# Substitutions in a minibinder against FlgN

The target was the FlgN protein from Gammaproteobacteria.

Target sequence: MAVTNNRLLLELEKYRREINREIINPVIPELSLEDLKPLLSMVAHTRAAYISELLDIASLSPNSVPSADQIKQLRNCRETFDELVAAVNALETVIQRDYLDVKTTQRNS

Starting binder: NNSEEEYIIYDFLSEVHESFQQRKSDLEEAIAEVRAQGGGEDSQEEIEFLEQELAEVRRSSDNFFDAIFRSAEEEGYDPDFIRDLRSEFLQ

Predicted structure:
């Protein structure tokens, strides 16, 4: 019984890989460092913007509470950063699961 | 060559590497569990399936990191930075 369950789970995983590759590869080109750099840079700048907004609020409102407008702006920064992090995490899963092709330098493709 | 870019690239590659390592570890643990259950043709057949998947994960990891490091060489990143990355992630 346990042996049958493990084999079934592995076959389901292979099936999911086949389906995901069939859907993803036509939409996403071969992944390369050139593709990753602007994405990763954008996430890092968004994180910095979020932290910078918090520090600006603290500097402008010492010993008091932030205004509603300050909190709204901080929330916008956080939501943008959280969304991009979630997207990067999804990309990491796609890479780890072998759901897409990565660009090689061998010139035989 | 930008040290900020190098940190950003390193962090991402480290996260991807950890994901690959976790998958490898999960498969290794599954193999150990099946071996602990005792021998037999069913257990050996299951171990062979798990070992095949483990080999595929290792190949995918090697292919991904090889592709990224070759791309970094083409873009002119510091050879010492690339060598250190290869040493850490291609094992």
């Amino acid at each position: 019984m346990a042996v049958t369950n493990n084999r079934l789970l592995l076959e389901l995983e292979k099936y999911r890989r086949e389906i995901n590759r069939e859907i993803i590869n036509p939409v996403i080109p071969e992944l390369s460092l050139e593709d990753l750099k602007p994405l990763l840079s954008m996430v890092a700048h968004t994180r910095a913007a979020y932290i910078s907004e918090l520090l600006d609020i603290a500097s402008l409102s010492p010993n008091s509470v932030p205004s509603a407008d300050q909190i709204k702006q901080l929330r916008n920064c956080r939501e943008t950063f959280d969304e991009l992090v979630a997207a990067v995490n999804a990309l990491e899963t796609v890479i780890q699961r072998d759901y897409l092709d990565v660009k090689t330098t061998q010139r035989n493709s | 060559n930008n040290s900020e870019e190098e940190y950003i690239i390193y962090d991402f590659l480290s996260e991807v590497h950890e994901s690959f390592q976790q998958r490898k570890s999960d498969l290794e643990e599954a193999i150990a569990e099946v071996r602990a259950q005792g021998g037999g043709e069913d257990s050996q057949e299951e171990i062979e399936f798990l070992e095949q998947e483990l080999a595929e994960v290792r190949r995918s990891s090697d292919n991904f990191f090889d592709a990224i490091f070759r791309s970094a060489e083409e873009e002119g990143y510091d050879p010492d930075f690339i060598r250190d990355l290869r040493s850490e992630f291609l094992q």

All structures and binding outcomes described here were predicted by computation rather than measured.

## R70T/E74Y/E75S

R70T/E74Y/E75S, in the binder's second helix, was predicted to be tolerated, with no real gain. T70 gave up the arginine's contact with target T105, while Y74 settled against target Q106. S75 lost the salt bridge to target K37. Contacts also came and went elsewhere, so gains and losses may have cancelled. The starting design remained the current lead.

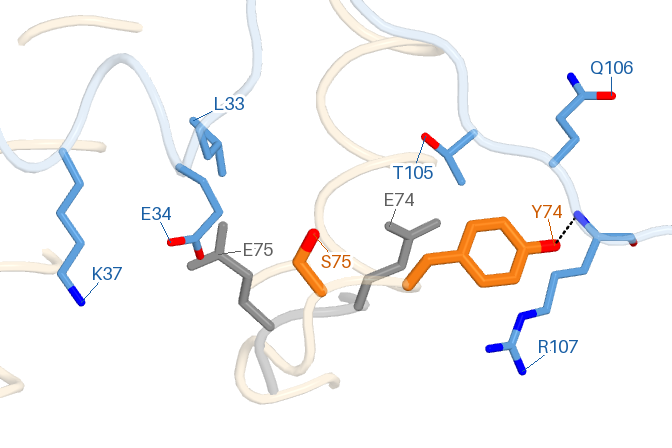
E74Y/E75S near target K37, T105 and Q106, with old side chains in gray, new ones in orange and target residues in blue. In every panel, a dashed line is a polar contact in that particular model; only those that persist from model to model count as bonds in the text.

## F20Y

F20Y, in the binder's first helix, was predicted to be neutral and was not kept. Phenylalanine had rested against target I95 and Q96. Tyrosine stayed against Q96 and hydrogen bonded to the I95 backbone, a bond that perhaps only repaid the cost of removing water from the hydroxyl.

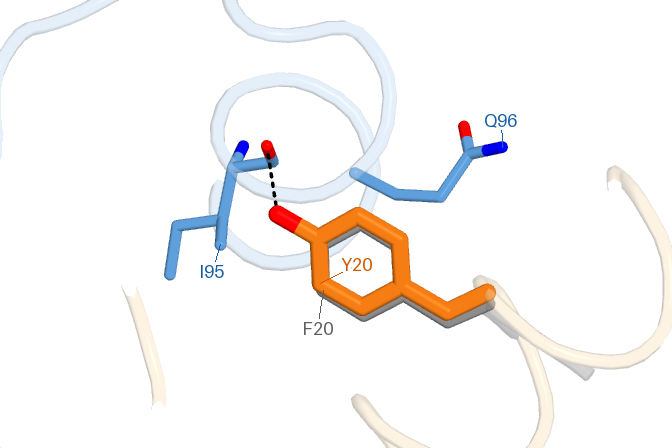
F20Y beside target I95 and Q96.

## V16L/E46R/E75M

The prediction for V16L/E46R/E75M was also neutral, leaving the current lead unchanged. In helix 1, the larger L16 reached target I95 as well as E92, but binder F12 lost its own contact with I95. In helix 2, position 46 shifted from target V3 to N6, and M75 traded the salt bridge for packing along target L33, E34 and K37.

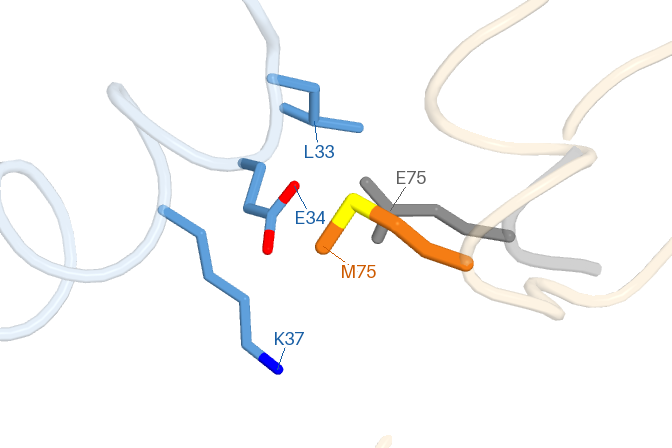
E75M with target L33, E34 and K37.

## D42E

D42E was predicted to be tolerated without benefit and was set aside. Neither acidic side chain at this helix 2 position made lasting contact with the target.

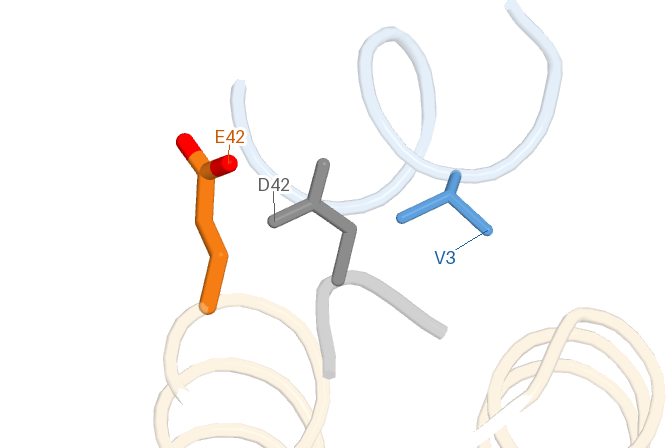
D42E, shown with target V3.

## S43I

At the next binder position, S43I made no appreciable predicted difference and was also dropped. Like serine, isoleucine found no stable partner on the target for its side chain.

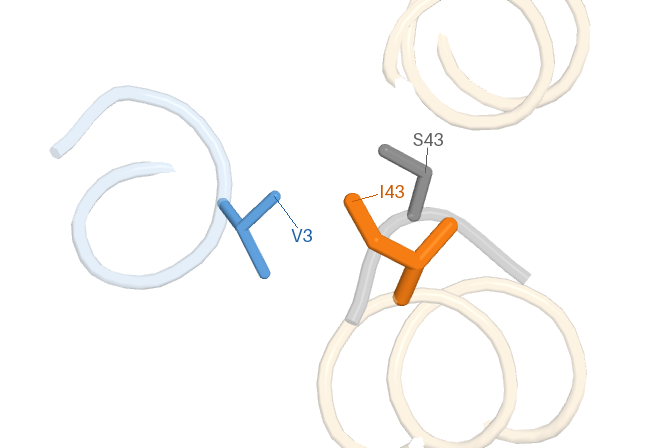
S43I, shown with target V3.

## E45D/F64I/E75V

E45D/F64I/E75V, all in helix 2, was predicted to be severely damaging and was discarded. In the current lead, E45 had grazed target R7, F64 had lain against target I95 and V102, and E75 had paired with target K37. The variant could not be placed reliably on the target, so its contacts were unknown and no single substitution could be blamed.

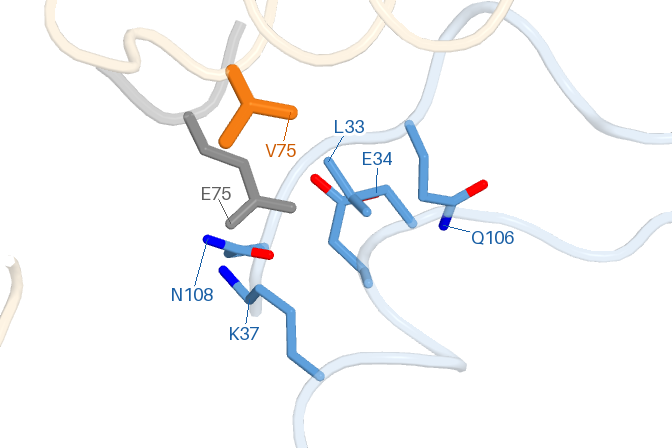
E75V with target L33, E34 and K37.

## R70D

R70D was predicted to be advantageous and became the current lead. Both side chains at this helix 2 position touched target T105, so the contacts did not explain the gain. One possibility is that a negative charge suited the target loop carrying K103 and R107. The earlier threonine, tried with other substitutions, had only removed the positive charge.

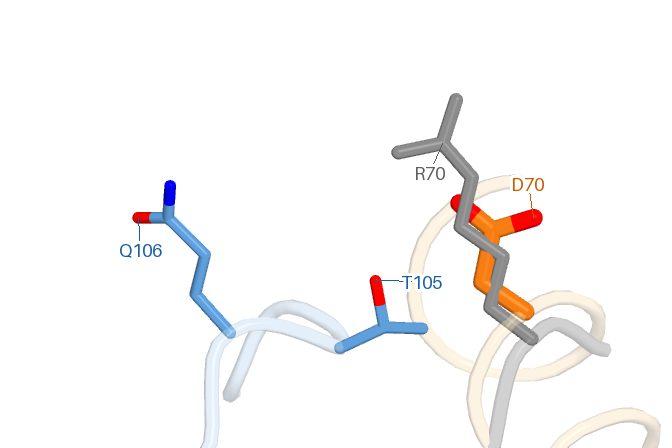
R70D next to target T105 and Q106.

## F20Y/Q37E/S60R

Added to R70D, F20Y/Q37E/S60R was predicted to be advantageous, and all three substitutions were carried forward. Y20 again hydrogen bonded to the backbone of target I95, while E37, also in helix 1, merely brushed target A2. In helix 2, R60 kept the serine's contact with target D98 and added a salt bridge to it, despite approaching the positive target R17.

Because F20Y alone had been neutral, the salt bridge was a plausible source of the gain, although S60R was never tested separately.

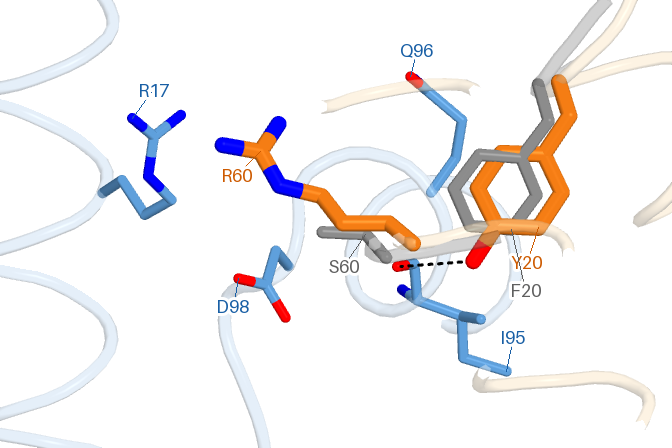
F20Y/S60R with target R17, I95, Q96 and D98.

## A67V

A67V was predicted to be damaging and was rejected. The helix 2 alanine had touched target V102, and valine extended that contact to K103 and T104. Elsewhere, binder R60 lost its salt bridge to target D98, and binder E46 lost a hydrogen bond to the backbone of target N6. The branched side chain may have shifted the fit, gaining local contact at the expense of polar pairs.

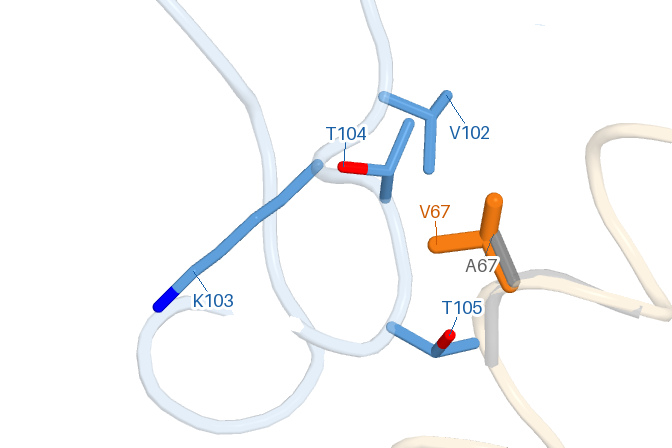
A67V against target V102, K103 and T104.

## E5W/E15H/R23Y

In helix 1, E5W/E15H/R23Y came out as damaging in the prediction, and the current lead stood. W5 lay against target L33 and K37 but could not replace the glutamate's salt bridge to K37. H15 turned a like-charge approach to target E92 into a hydrogen bond. Y23 forfeited the arginine's salt bridge to target E13 and only skimmed target L10 and Q96. The bridge from binder R60 to target D98 also disappeared, suggesting that lost charge pairs outweighed the new contacts.

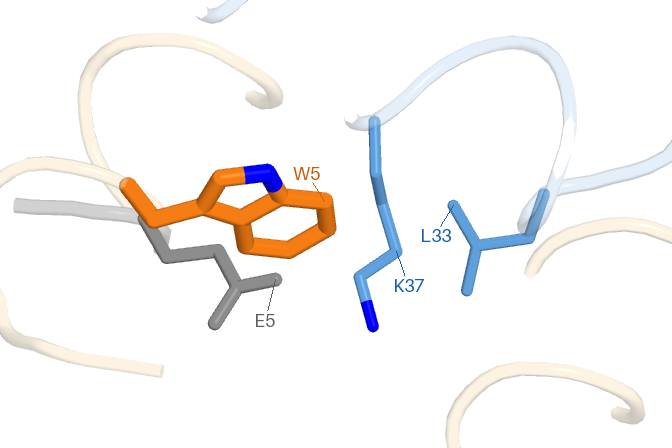
E5W beside target L33 and K37.

## S71Q

S71Q was predicted to be advantageous and joined the current lead. From helix 2, serine had contacted only target L33. Glutamine nestled among target S32, L33 and K103 and hydrogen bonded to the backbones of L33 and K103. Its longer reach and its amide, which can both donate and accept hydrogen bonds, probably let it tie together two target segments far apart in sequence.

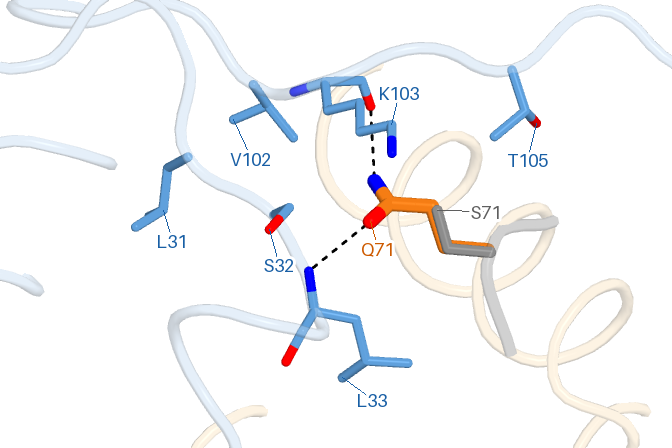
S71Q among target S32, L33 and K103.

## F64L

On its own, F64L was predicted to be severely damaging and was not kept. Leucine still touched target I95 and V102, but binder Y20 lost its hydrogen bond to I95 and binder R23 left target Q96. The aromatic ring on helix 2 probably filled this hydrophobic site in a way that a smaller aliphatic side chain could not, which would also fit the round containing F64I.

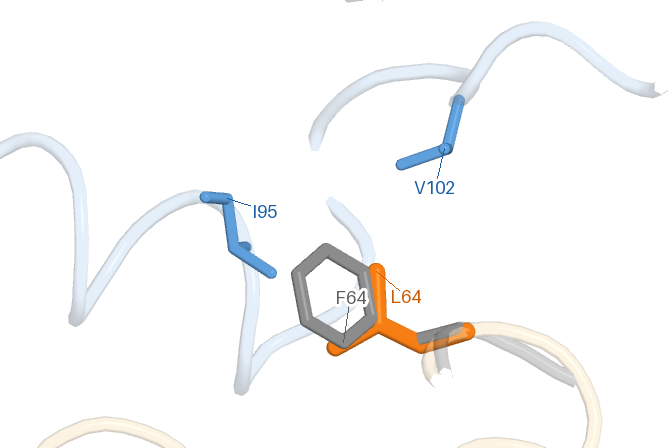
F64L with target I95 and V102.

## Y77F

Y77F, in the binder loop after helix 2, was predicted to be tolerated but offered no gain. Phenylalanine sat more closely against target L33 and K37, which tyrosine had only grazed. The extra contact apparently mattered little, and the current lead kept Y77.

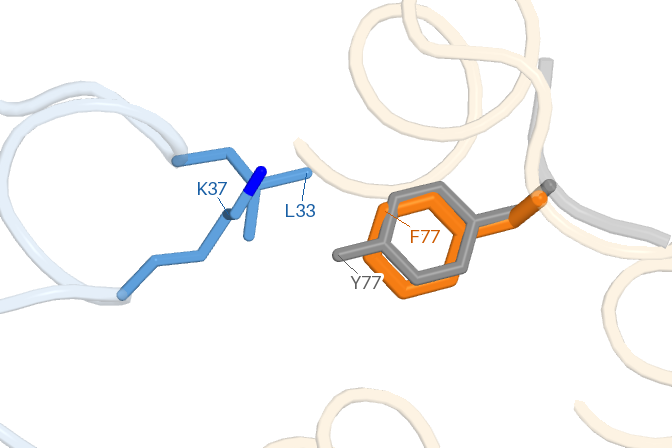
Y77F near target L33 and K37.

## E46F/E53Q/Y77R

The combination E46F/E53Q/Y77R was predicted to be damaging and was dropped. F46 spread over target V3, N6 and R7 but lost the glutamate's hydrogen bonds to N6. Q53 escaped the like charge of target E13 but also left target L10. R77 brought a positive charge close to target K37, and the salt bridges from binder E5 to K37 and binder E45 to target R7 vanished. Repulsion and lost polar contacts could both have contributed.

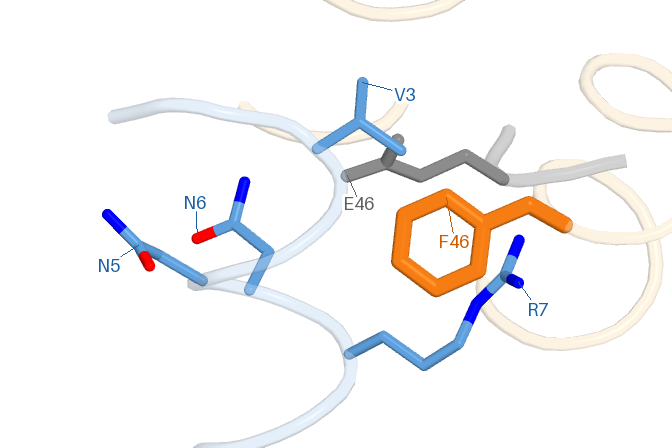
E46F with target V3, N6 and R7.

## F49A

F49A was predicted to be tolerated, and the current lead stayed as it was. The helix 2 phenylalanine had leaned on target R7, whereas alanine scarcely reached target R7 or L10. This ring therefore seemed dispensable, unlike that of binder F64. The hydrogen bond from binder Y20 to target I95 was lost here too, so its loss alone was unlikely to explain the F64L result.

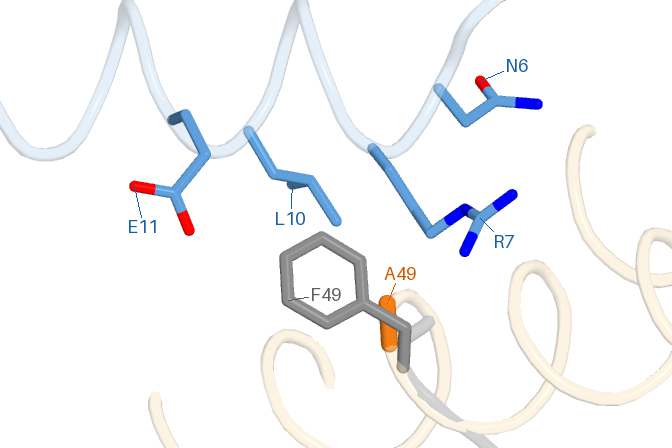
F49A near target R7 and L10.

## V34S/L50H/E75L

A damaging effect was predicted for V34S/L50H/E75L, which was not adopted. S34, in helix 1, lost a faint contact with target N6, while H50 touched N6 as leucine had. L75 lay against target L33 and E34 without the K37 salt bridge. Earlier rounds had tolerated losing that bridge, so the contacts gave no clear explanation. Making binder positions 34 and 50 polar may have weakened the packing between its helices.

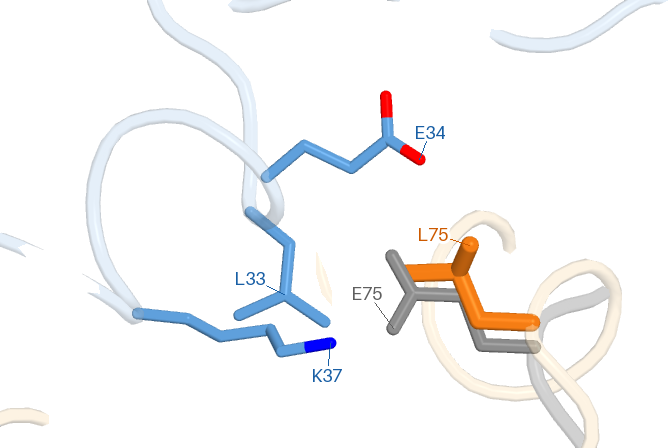
E75L with target L33, E34 and K37.

## E5D/E46L/F64M

E5D/E46L/F64M was predicted to be damaging and was rejected. The shorter D5 no longer formed a salt bridge with target K37. L46 touched target V3 and N6 without the glutamate's hydrogen bonds. M64 kept contact with target I95 and V102 but lacked the ring. Each change echoed an earlier damaging round, though their shares could not be separated.

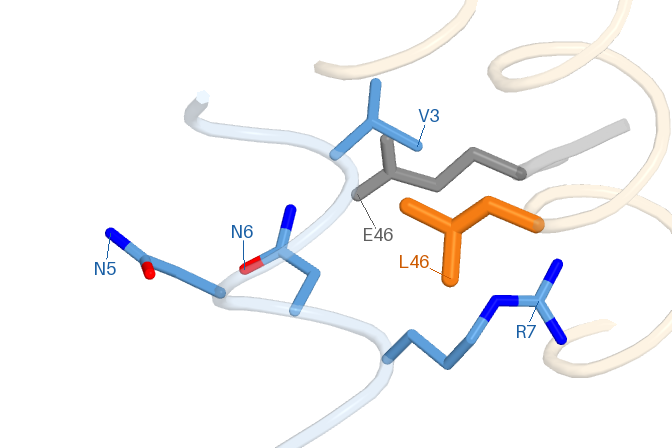
E46L with target V3, N6 and R7.

## The final design and what FlgN favors

The best design overall emerged from the S71Q round and carried F20Y/Q37E/S60R/R70D/S71Q. It was predicted to be far better than the start, with a confidently modelled interface.

Final sequence: NNSEEEYIIYDFLSEVHESYQQRKSDLEEAIAEVRAEGGGEDSQEEIEFLEQELAEVRRRSDNFFDAIFDQAEEEGYDPDFIRDLRSEFLQ

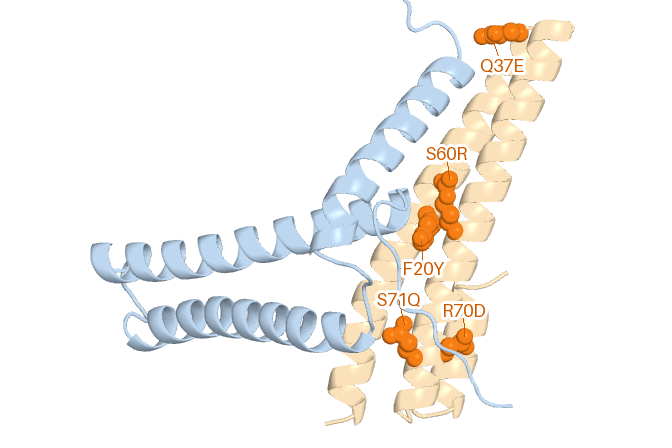
The final complex, with the target in pale blue, the binder in pale orange and side chains that differ from the start as orange spheres.

The predictions favored a hydrophobic center, with phenylalanine at binder position 64 against target I95 and V102. Binder I8 and F12 covered target L36, L40, A44, V88 and I95, although neither was varied. Around this center, the clearest gains came from glutamine at binder position 71, bonding to the target backbone, and aspartate at 70.

Complementary polar pairs also appeared to be favored: binder E5 with target K37, binder R23 with target E13, binder R60 with target D98, and binder E46 with target N6. That evidence came mostly from combined substitutions, and arginine at 46 was tolerated in an early round. Binder positions 42, 43 and 49 accepted the substitutions tried.

The predictions argued against replacing the ring at binder position 64 with an aliphatic side chain and against enlarging binder A67 to valine. Less certainly, they disfavored placing a positive charge beside target K37 or exchanging the polar contacts at binder positions 5, 23 and 46 for hydrophobic bulk.